# Side-chain changes in a minibinder against a Trichinella SAM domain-containing protein

The starting design was a three-helix minibinder of 71 residues, modelled against a helical surface of a SAM domain-containing protein from Trichinella. All structures and effects on binding described here were computed, so they are plausible estimates and not measurements.

Target sequence: MNESDSLCALEIAEHRRRILNKPLSHWNHIDLGYWLTSIGFGFCANEICQKLNYTGSVLLTITEEEIMNAGLPISEDLASVLYMEILLLQIYDCEAIMIKTLSNFIES

Starting binder sequence: MTASERELIEAQERWLAVVEARFDRLTEEEQRRFIARLEALRDYFDENKEDPALRRRLVRRFRRFIRELRQ

A model of the two together, with the target as the first chain:
Amino acid sequence: MNESDSLCALEIAEHRRRILNKPLSHWNHIDLGYWLTSIGFGFCANEICQKLNYTGSVLLTITEEEIMNAGLPISEDLASVLYMEILLLQIYDCEAIMIKTLSNFIES
Amino acid sequence: MTASERELIEAQERWLAVVEARFDRLTEEEQRRFIARLEALRDYFDENKEDPALRRRLVRRFRRFIRELRQ
């Protein structure tokens, strides 16, 4: 890997910026894959996105038990880290929706 | 109460419910950061007085929630 690693990192950062304006419920497999890469879980993105067929709508309501029992090829410690990131994502998604609703109310 | 006021209150309540269900699973650092964001939103609403009855209701709800989280 050489200059293409730098371009990949830039591409991921730009995509992450775009998905912050997109509700979690609307994330497709590509969006989810970029997010997983941004939190250091790119190595299992194919398993999660393609084999398990996860999208953003699954992440909205997924539980710790479901992550632990998904059969992901990761340690229990890594599964805990992943779930914590998902928890934060759920919180931030709902916060973004609330802030958008407030912004619309103020502009009306 | 108008429909847009109800929508805002409902969005606030949904957000607070999501946080309440997950708060004790957060690390101490994340809990502290979230409370700081709640306090910033409370202060923002308290400064914006174009609809003071609605803003007082929203600010009161944030204050109550912050108090409950700190118990």

Binder helix 1 ran along the target, from S4 and E5 on target F105 to R22 and R25 near target L87. Helix 2 met target I91, Y92, E95 and L102, while helix 3 reached target M98 and F105. Each variant changed the binder and was compared with the template, the best design up to that point.

## Variant 1: L to R at position 54

Binder L54, in helix 3, rested against target F105. The binder with arginine here was predicted to underperform the template. It could not be placed reliably, but a charged group was probably a poor substitute for leucine beside an aromatic ring.

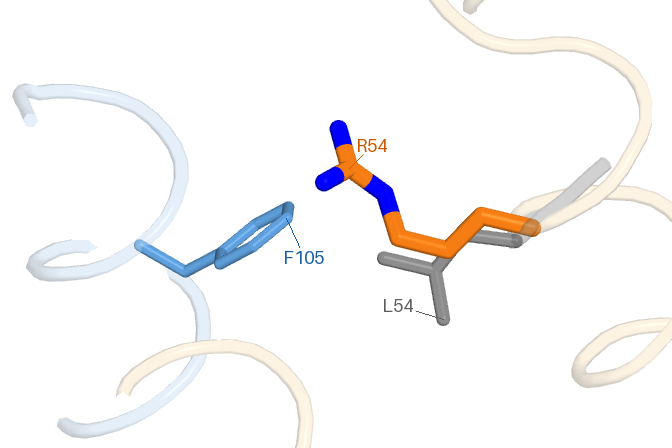
L to R at position 54, overlaid on the template's pose near target F105, with the old side chain gray, the new one orange and target residues blue. Each close-up shows one of several predicted models, with close polar atoms joined by dashes; a bond that most other predictions lack is treated as absent in the text.

## Variant 2: R to N at position 25, R to W at position 37

Binder R25 formed a salt bridge with target E64 and touched L87, while binder R37 bridged to target E95 and touched Y92. When binding was modelled, replacing both hurt it badly. No dependable pose emerged. Losing the positive partners of the target glutamates was a likely cause, though neither change was isolated.

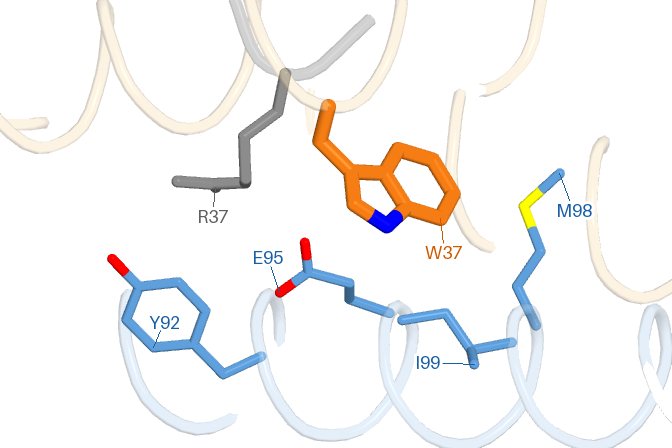
R to W at position 37, with target Y92, E95, M98 and I99.

## Variant 3: R to H at position 22

In helix 1, binder R22 lay across target L87 and I91 and hydrogen-bonded to Q90. Histidine was predicted to render the binder less potent than the template. Its placement was uncertain, but the shorter side chain may have been unable to combine that packing with the hydrogen bond.

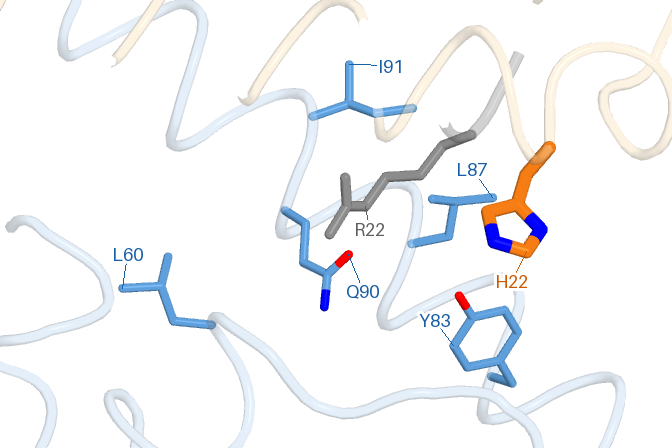
R to H at position 22, with target L87, Q90 and I91.

## Variant 4: E to G at position 7, R to K at position 37, F to Y at position 45

Binder E7 touched target T101, binder R37 engaged target Y92 and E95, and binder F45 lay on target L102. With these changes, predicted binding went sharply up, and this variant became the template.

Binder G7 only grazed target T101, K37 kept the salt bridge to target E95, and Y45 stayed on target L102. These similar contacts did not explain the gain, and no single change could be credited.

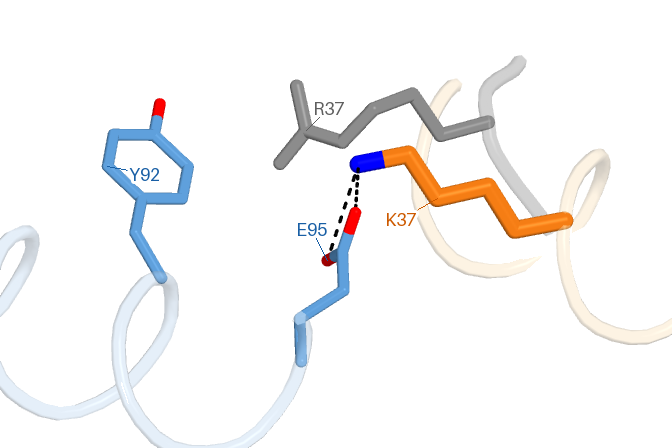
R to K at position 37, with target Y92 and E95.

## Variant 5: V to F at position 18

Binder V18, in helix 1, sat against target I91 and C94. Phenylalanine left the design a much weaker binder in the prediction, with no trustworthy pose. The ring was probably too large for a spot where the helices came close.

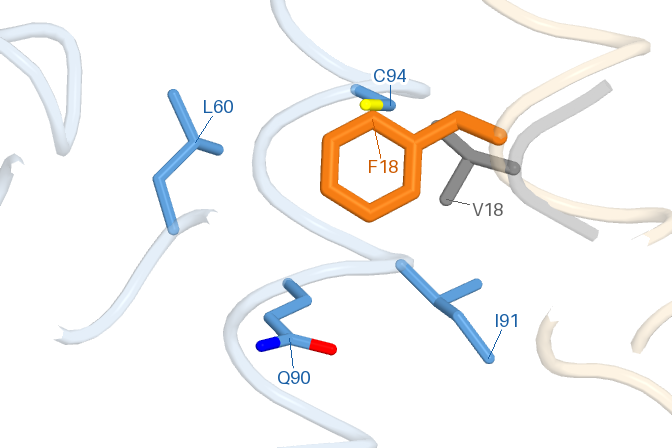
V to F at position 18, with target L60, Q90, I91 and C94.

## Variant 6: R to Q at position 25, L to I at position 26, E to P at position 30

Around the binder's first loop, R25 paired with target E64, L26 touched target I91 and E30 touched target L88. The altered binder was predicted to fall far short of the template, and its position was unresolved. Glutamine lacks the charge for a salt bridge and proline can distort a helix, so either could have contributed.

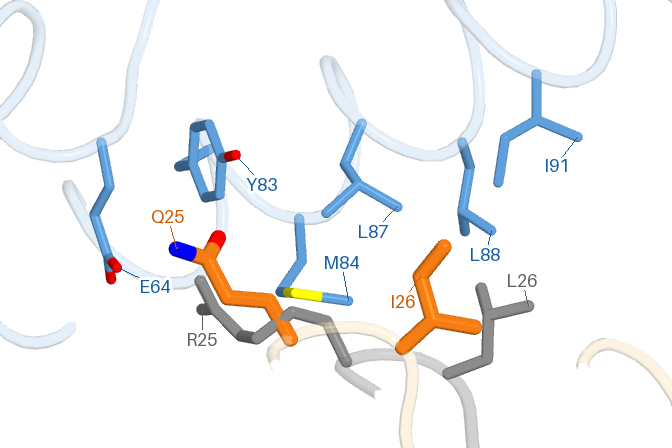
R to Q at position 25 and L to I at position 26, overlaid on the template's pose near target E64, L87, L88 and I91.

## Variant 7: Q to D at position 12

Binder Q12 leaned on target M98 from helix 1. Binding was computed with aspartate, which hurt it severely and gave no reliable pose. A negative charge may have been costly beside the nonpolar methionine, and aspartate also supports helices poorly.

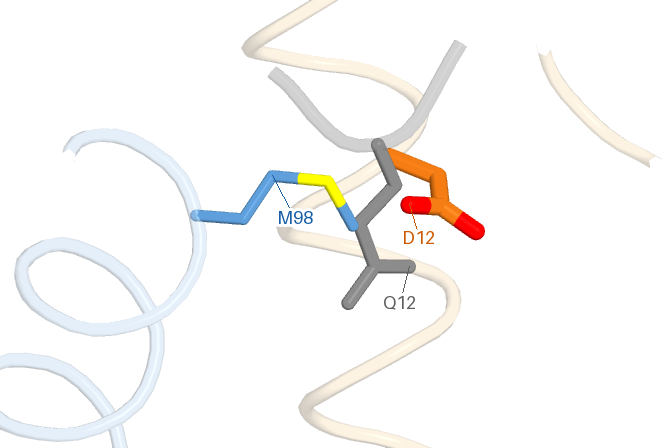
Q to D at position 12, with target M98.

## Variant 8: L to A at position 8, R to V at position 14, V to L at position 18

Binder L8 nestled among target T101, L102 and F105. Binder R14 and V18 both met target C94, with V18 also on target I91. Together the changes were expected to make the binder far less potent.

Binder A8 retained only target F105, V14 scarcely reached target C94, and L18 lost target I91. Elsewhere some contacts disappeared and others formed, including a hydrogen bond from binder W15 to the backbone of target I91. Thinner packing along helix 1 plausibly outweighed the additions.

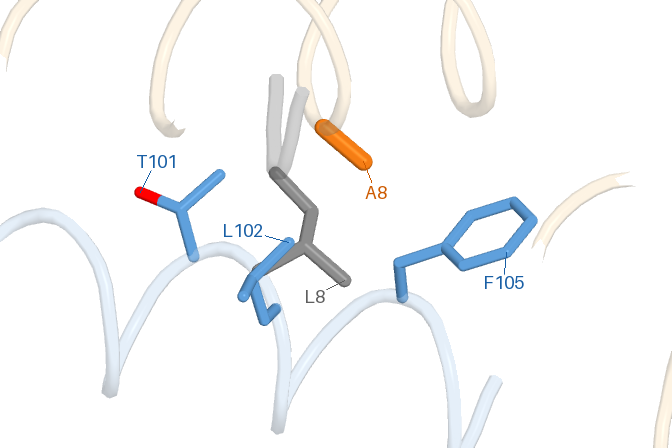
L to A at position 8, with the template overlaid on the new pose near target T101, L102 and F105.

## Variant 9: A to Y at position 11, L to Y at positions 26 and 54

Binder A11 faced target M98 and T101, while binder L26 and L54 touched target I91 and F105, respectively. With the tyrosines, computed binding went steeply down, and no credible pose was found. Crowding, perhaps where the small alanine had been, was a reasonable explanation.

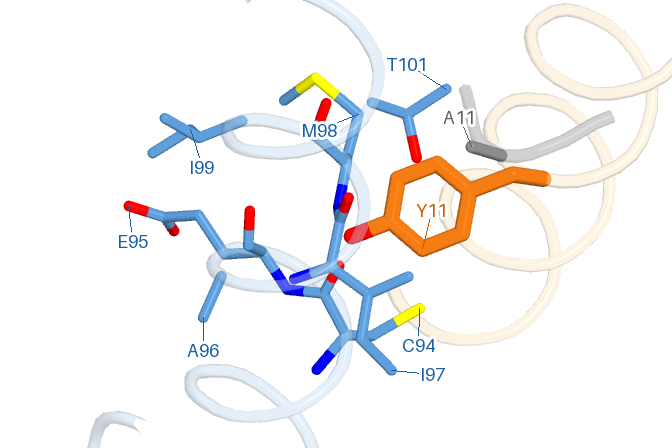
A to Y at position 11, overlaid on the template's pose near target C94, I97, M98 and T101.

## Variant 10: A to L at position 11, L to R at position 26, L to I at position 41

Binder A11 and L41 both contacted target M98, and binder L26 met target I91. The changes left a far weaker predicted binder that could not be positioned with confidence. Extra bulk at position 11 was again a suspect, as was a charge beside target I91.

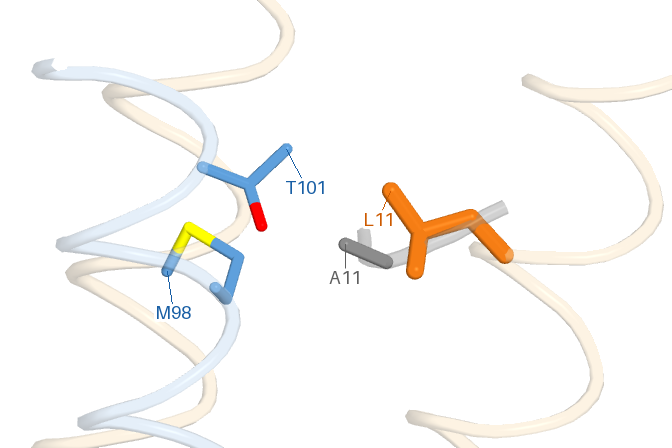
A to L at position 11, overlaid on the template's pose near target M98 and T101.

## Variant 11: V to Y at position 18

Binder V18 fitted against target I91 and C94. With tyrosine there, the binder was predicted to underperform the template by a wide margin. The pose was uncertain, as with phenylalanine, which supported the idea that an aromatic ring did not fit.

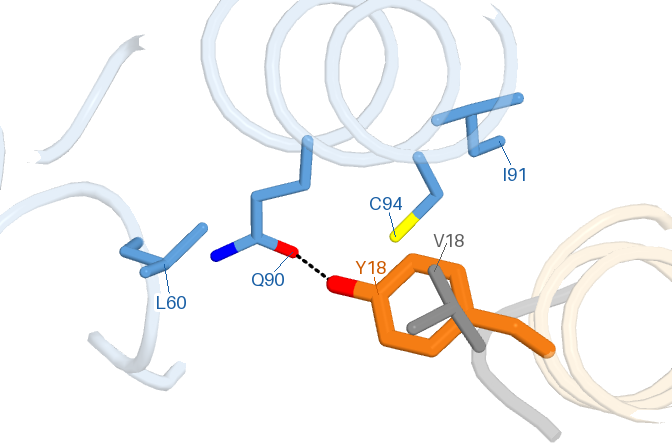
V to Y at position 18, with target L60, Q90, I91 and C94.

## Variant 12: F to I at position 34

Binder F34, in helix 2, had touched target I91 at the start but had no consistent contact in the template. Binding was modelled with isoleucine, which helped, and the change was carried forward.

Binder I34 settled on target I91, while target Y92 gained a hydrogen bond from binder E30 and packing from binder R33. The smaller side chain may have let helix 2 sit more snugly.

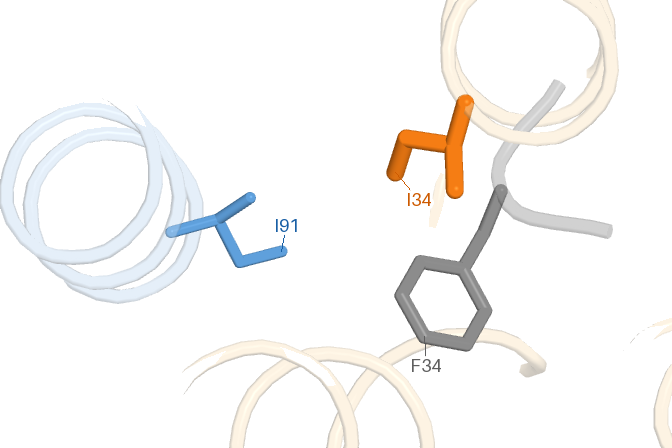
F to I at position 34, with target I91.

## Variant 13: S to Y at position 4, R to L at position 25, L to M at position 41

Binder S4 touched target F105, R25 paired with target E64, and L41 lay on target M98. The prediction suggested that the changes made the binder much less potent. No pose was dependable. Removing the salt bridge may have mattered, although the other changes could have shared the blame.

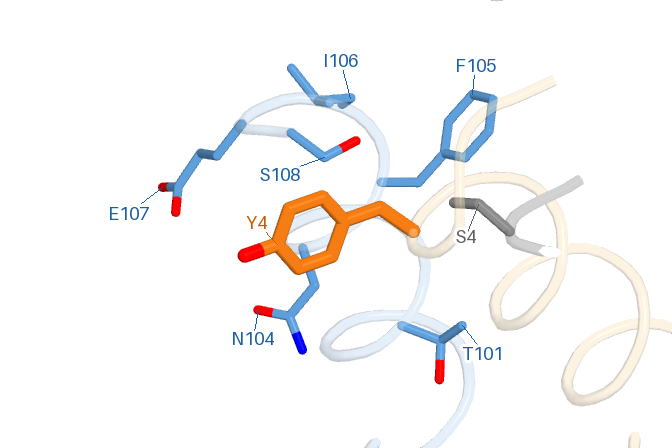
S to Y at position 4, overlaid on the template's pose near target T101, N104 and F105.

## Variant 14: V to F at position 18, L to M at position 54

Binder V18 contacted target I91 and C94, while binder L54 by now only brushed target F105. With both replaced, predicted binding was far down against the template.

Binder F18 met target Q90 and C94, and M54 made no lasting contact. Binder positions 18 and 34 both lost target I91, suggesting that the ring disrupted the packing around it.

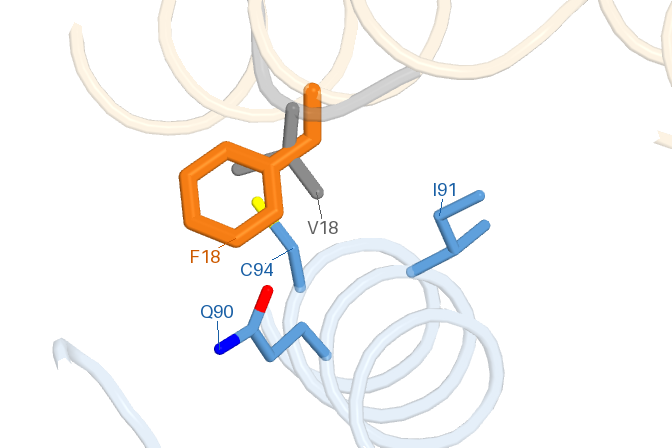
V to F at position 18, with target Q90, I91 and C94.

## Variant 15: W to F at position 15, K to V at position 49

Binder W15 covered target C94, E95 and M98, whereas K49, in a binder loop, had no regular partner. The changes left a stronger predicted binder, which became the template.

Binder F15 covered the same residues, and V49 lightly touched target L102. Binder R22 added packing on target Q90, and binder E30 traded its hydrogen bond to target Y92 for contact with M84, near the like-charged E85. Binder Q12 and L26 lost target M98 and I91, respectively. The smaller ring may have fitted better, but these mixed shifts did not establish the cause.

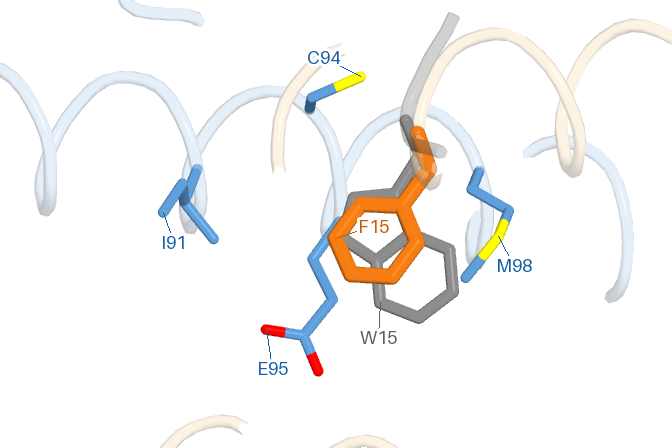
W to F at position 15, with target I91, C94, E95 and M98.

## Variant 16: Y to F at position 44

Binder Y44, in helix 2, rested on target L102. The binder with phenylalanine was predicted to roughly match the template, which was retained. Binder F44 kept that contact, and I34 picked up target L88. The hydroxyl appeared dispensable.

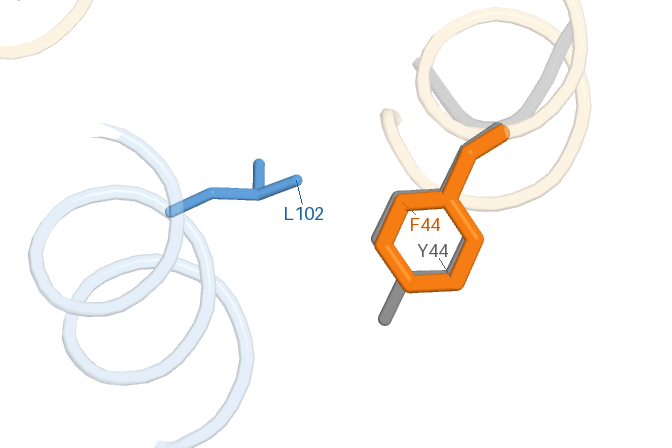
Y to F at position 44, with target L102.

## Variant 17: S to A at position 4, E to D at position 30, Y to I at position 45

Binder S4 touched target F105, E30 lay on target M84 and L88 near E85, and Y45 met target M98 and L102. In the model, the changes neither clearly helped nor hurt binding, and they were not kept.

Binder A4, D30 and I45 held target F105, L88 and L102, respectively. Packing around target M98 and I99 thinned overall, perhaps offset by less repulsion from target E85 and a contact between binder Y44 and target I106.

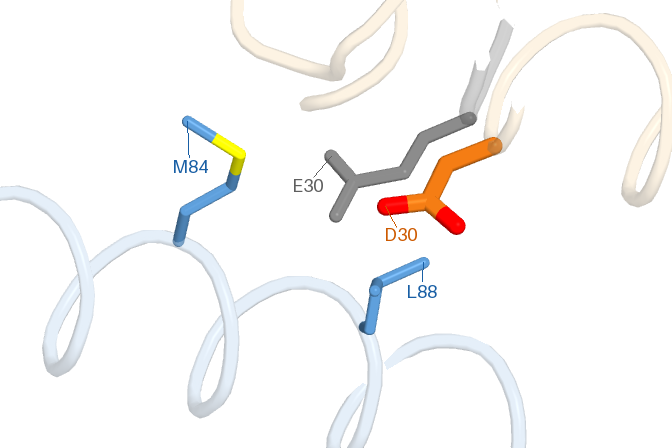
E to D at position 30, with target M84 and L88.

## Variant 18: R to Y at position 22, R to A at position 25, L to G at position 41

Binder R22 engaged target L87, Q90 and I91, R25 bridged to target E64, and L41 covered target M98 and I99. These changes were predicted to render the binder far less potent.

Binder Y22 preserved the arginine's contacts, including the hydrogen bond. However, binder A25 lost the salt bridge and G41 had no stable contact, making those changes the likelier causes. Glycine may also have loosened helix 2.

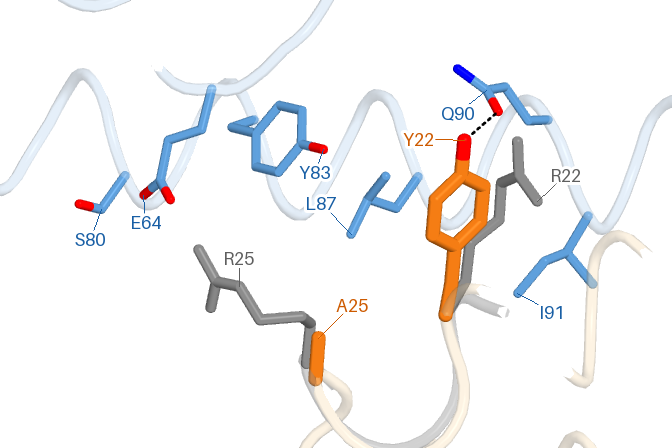
R to Y at position 22 and R to A at position 25, with target E64, L87, Q90 and I91.

## The final design and what the target wants

Variant 15 ranked best, with a confidently modelled interface and far better predicted binding than the start. It carried E to G at position 7, W to F at position 15, F to I at position 34, R to K at position 37, F to Y at position 45 and K to V at position 49.

Final binder sequence: MTASERGLIEAQERFLAVVEARFDRLTEEEQRRIIAKLEALRDYYDENVEDPALRRRLVRRFRRFIRELRQ

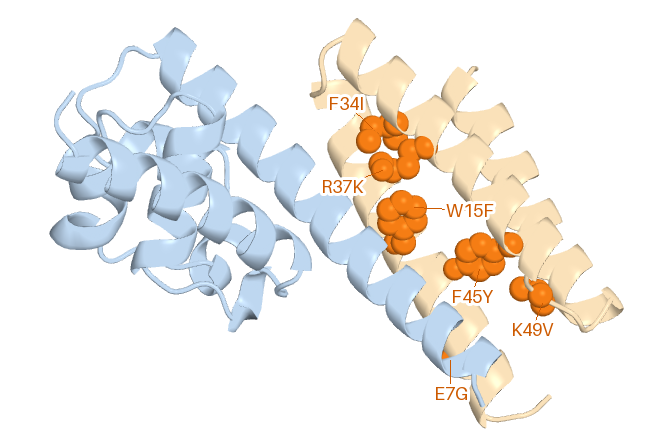
The final complex, with the target pale blue, the binder pale orange and side chains that differ from the start as orange spheres.

The predictions favored closely fitted, largely nonpolar side chains along the target's I91, C94, M98, L102 and F105. On the binder, that meant compact residues at 18 and 34, an aromatic ring at 15 and either tested ring at 44. Alanine at 11 and leucines at 8 and 41 also appeared preferable, though only from combined changes.

Beside this strip, the favored designs kept a long hydrogen-bonding side chain at binder position 22 for target Q90, and positive charges at 25 and 37 for target E64 and E95, although neither charge was removed alone. The predictions argued most directly against aromatic rings at binder position 18, aspartate at 12, histidine at 22 and arginine at 54.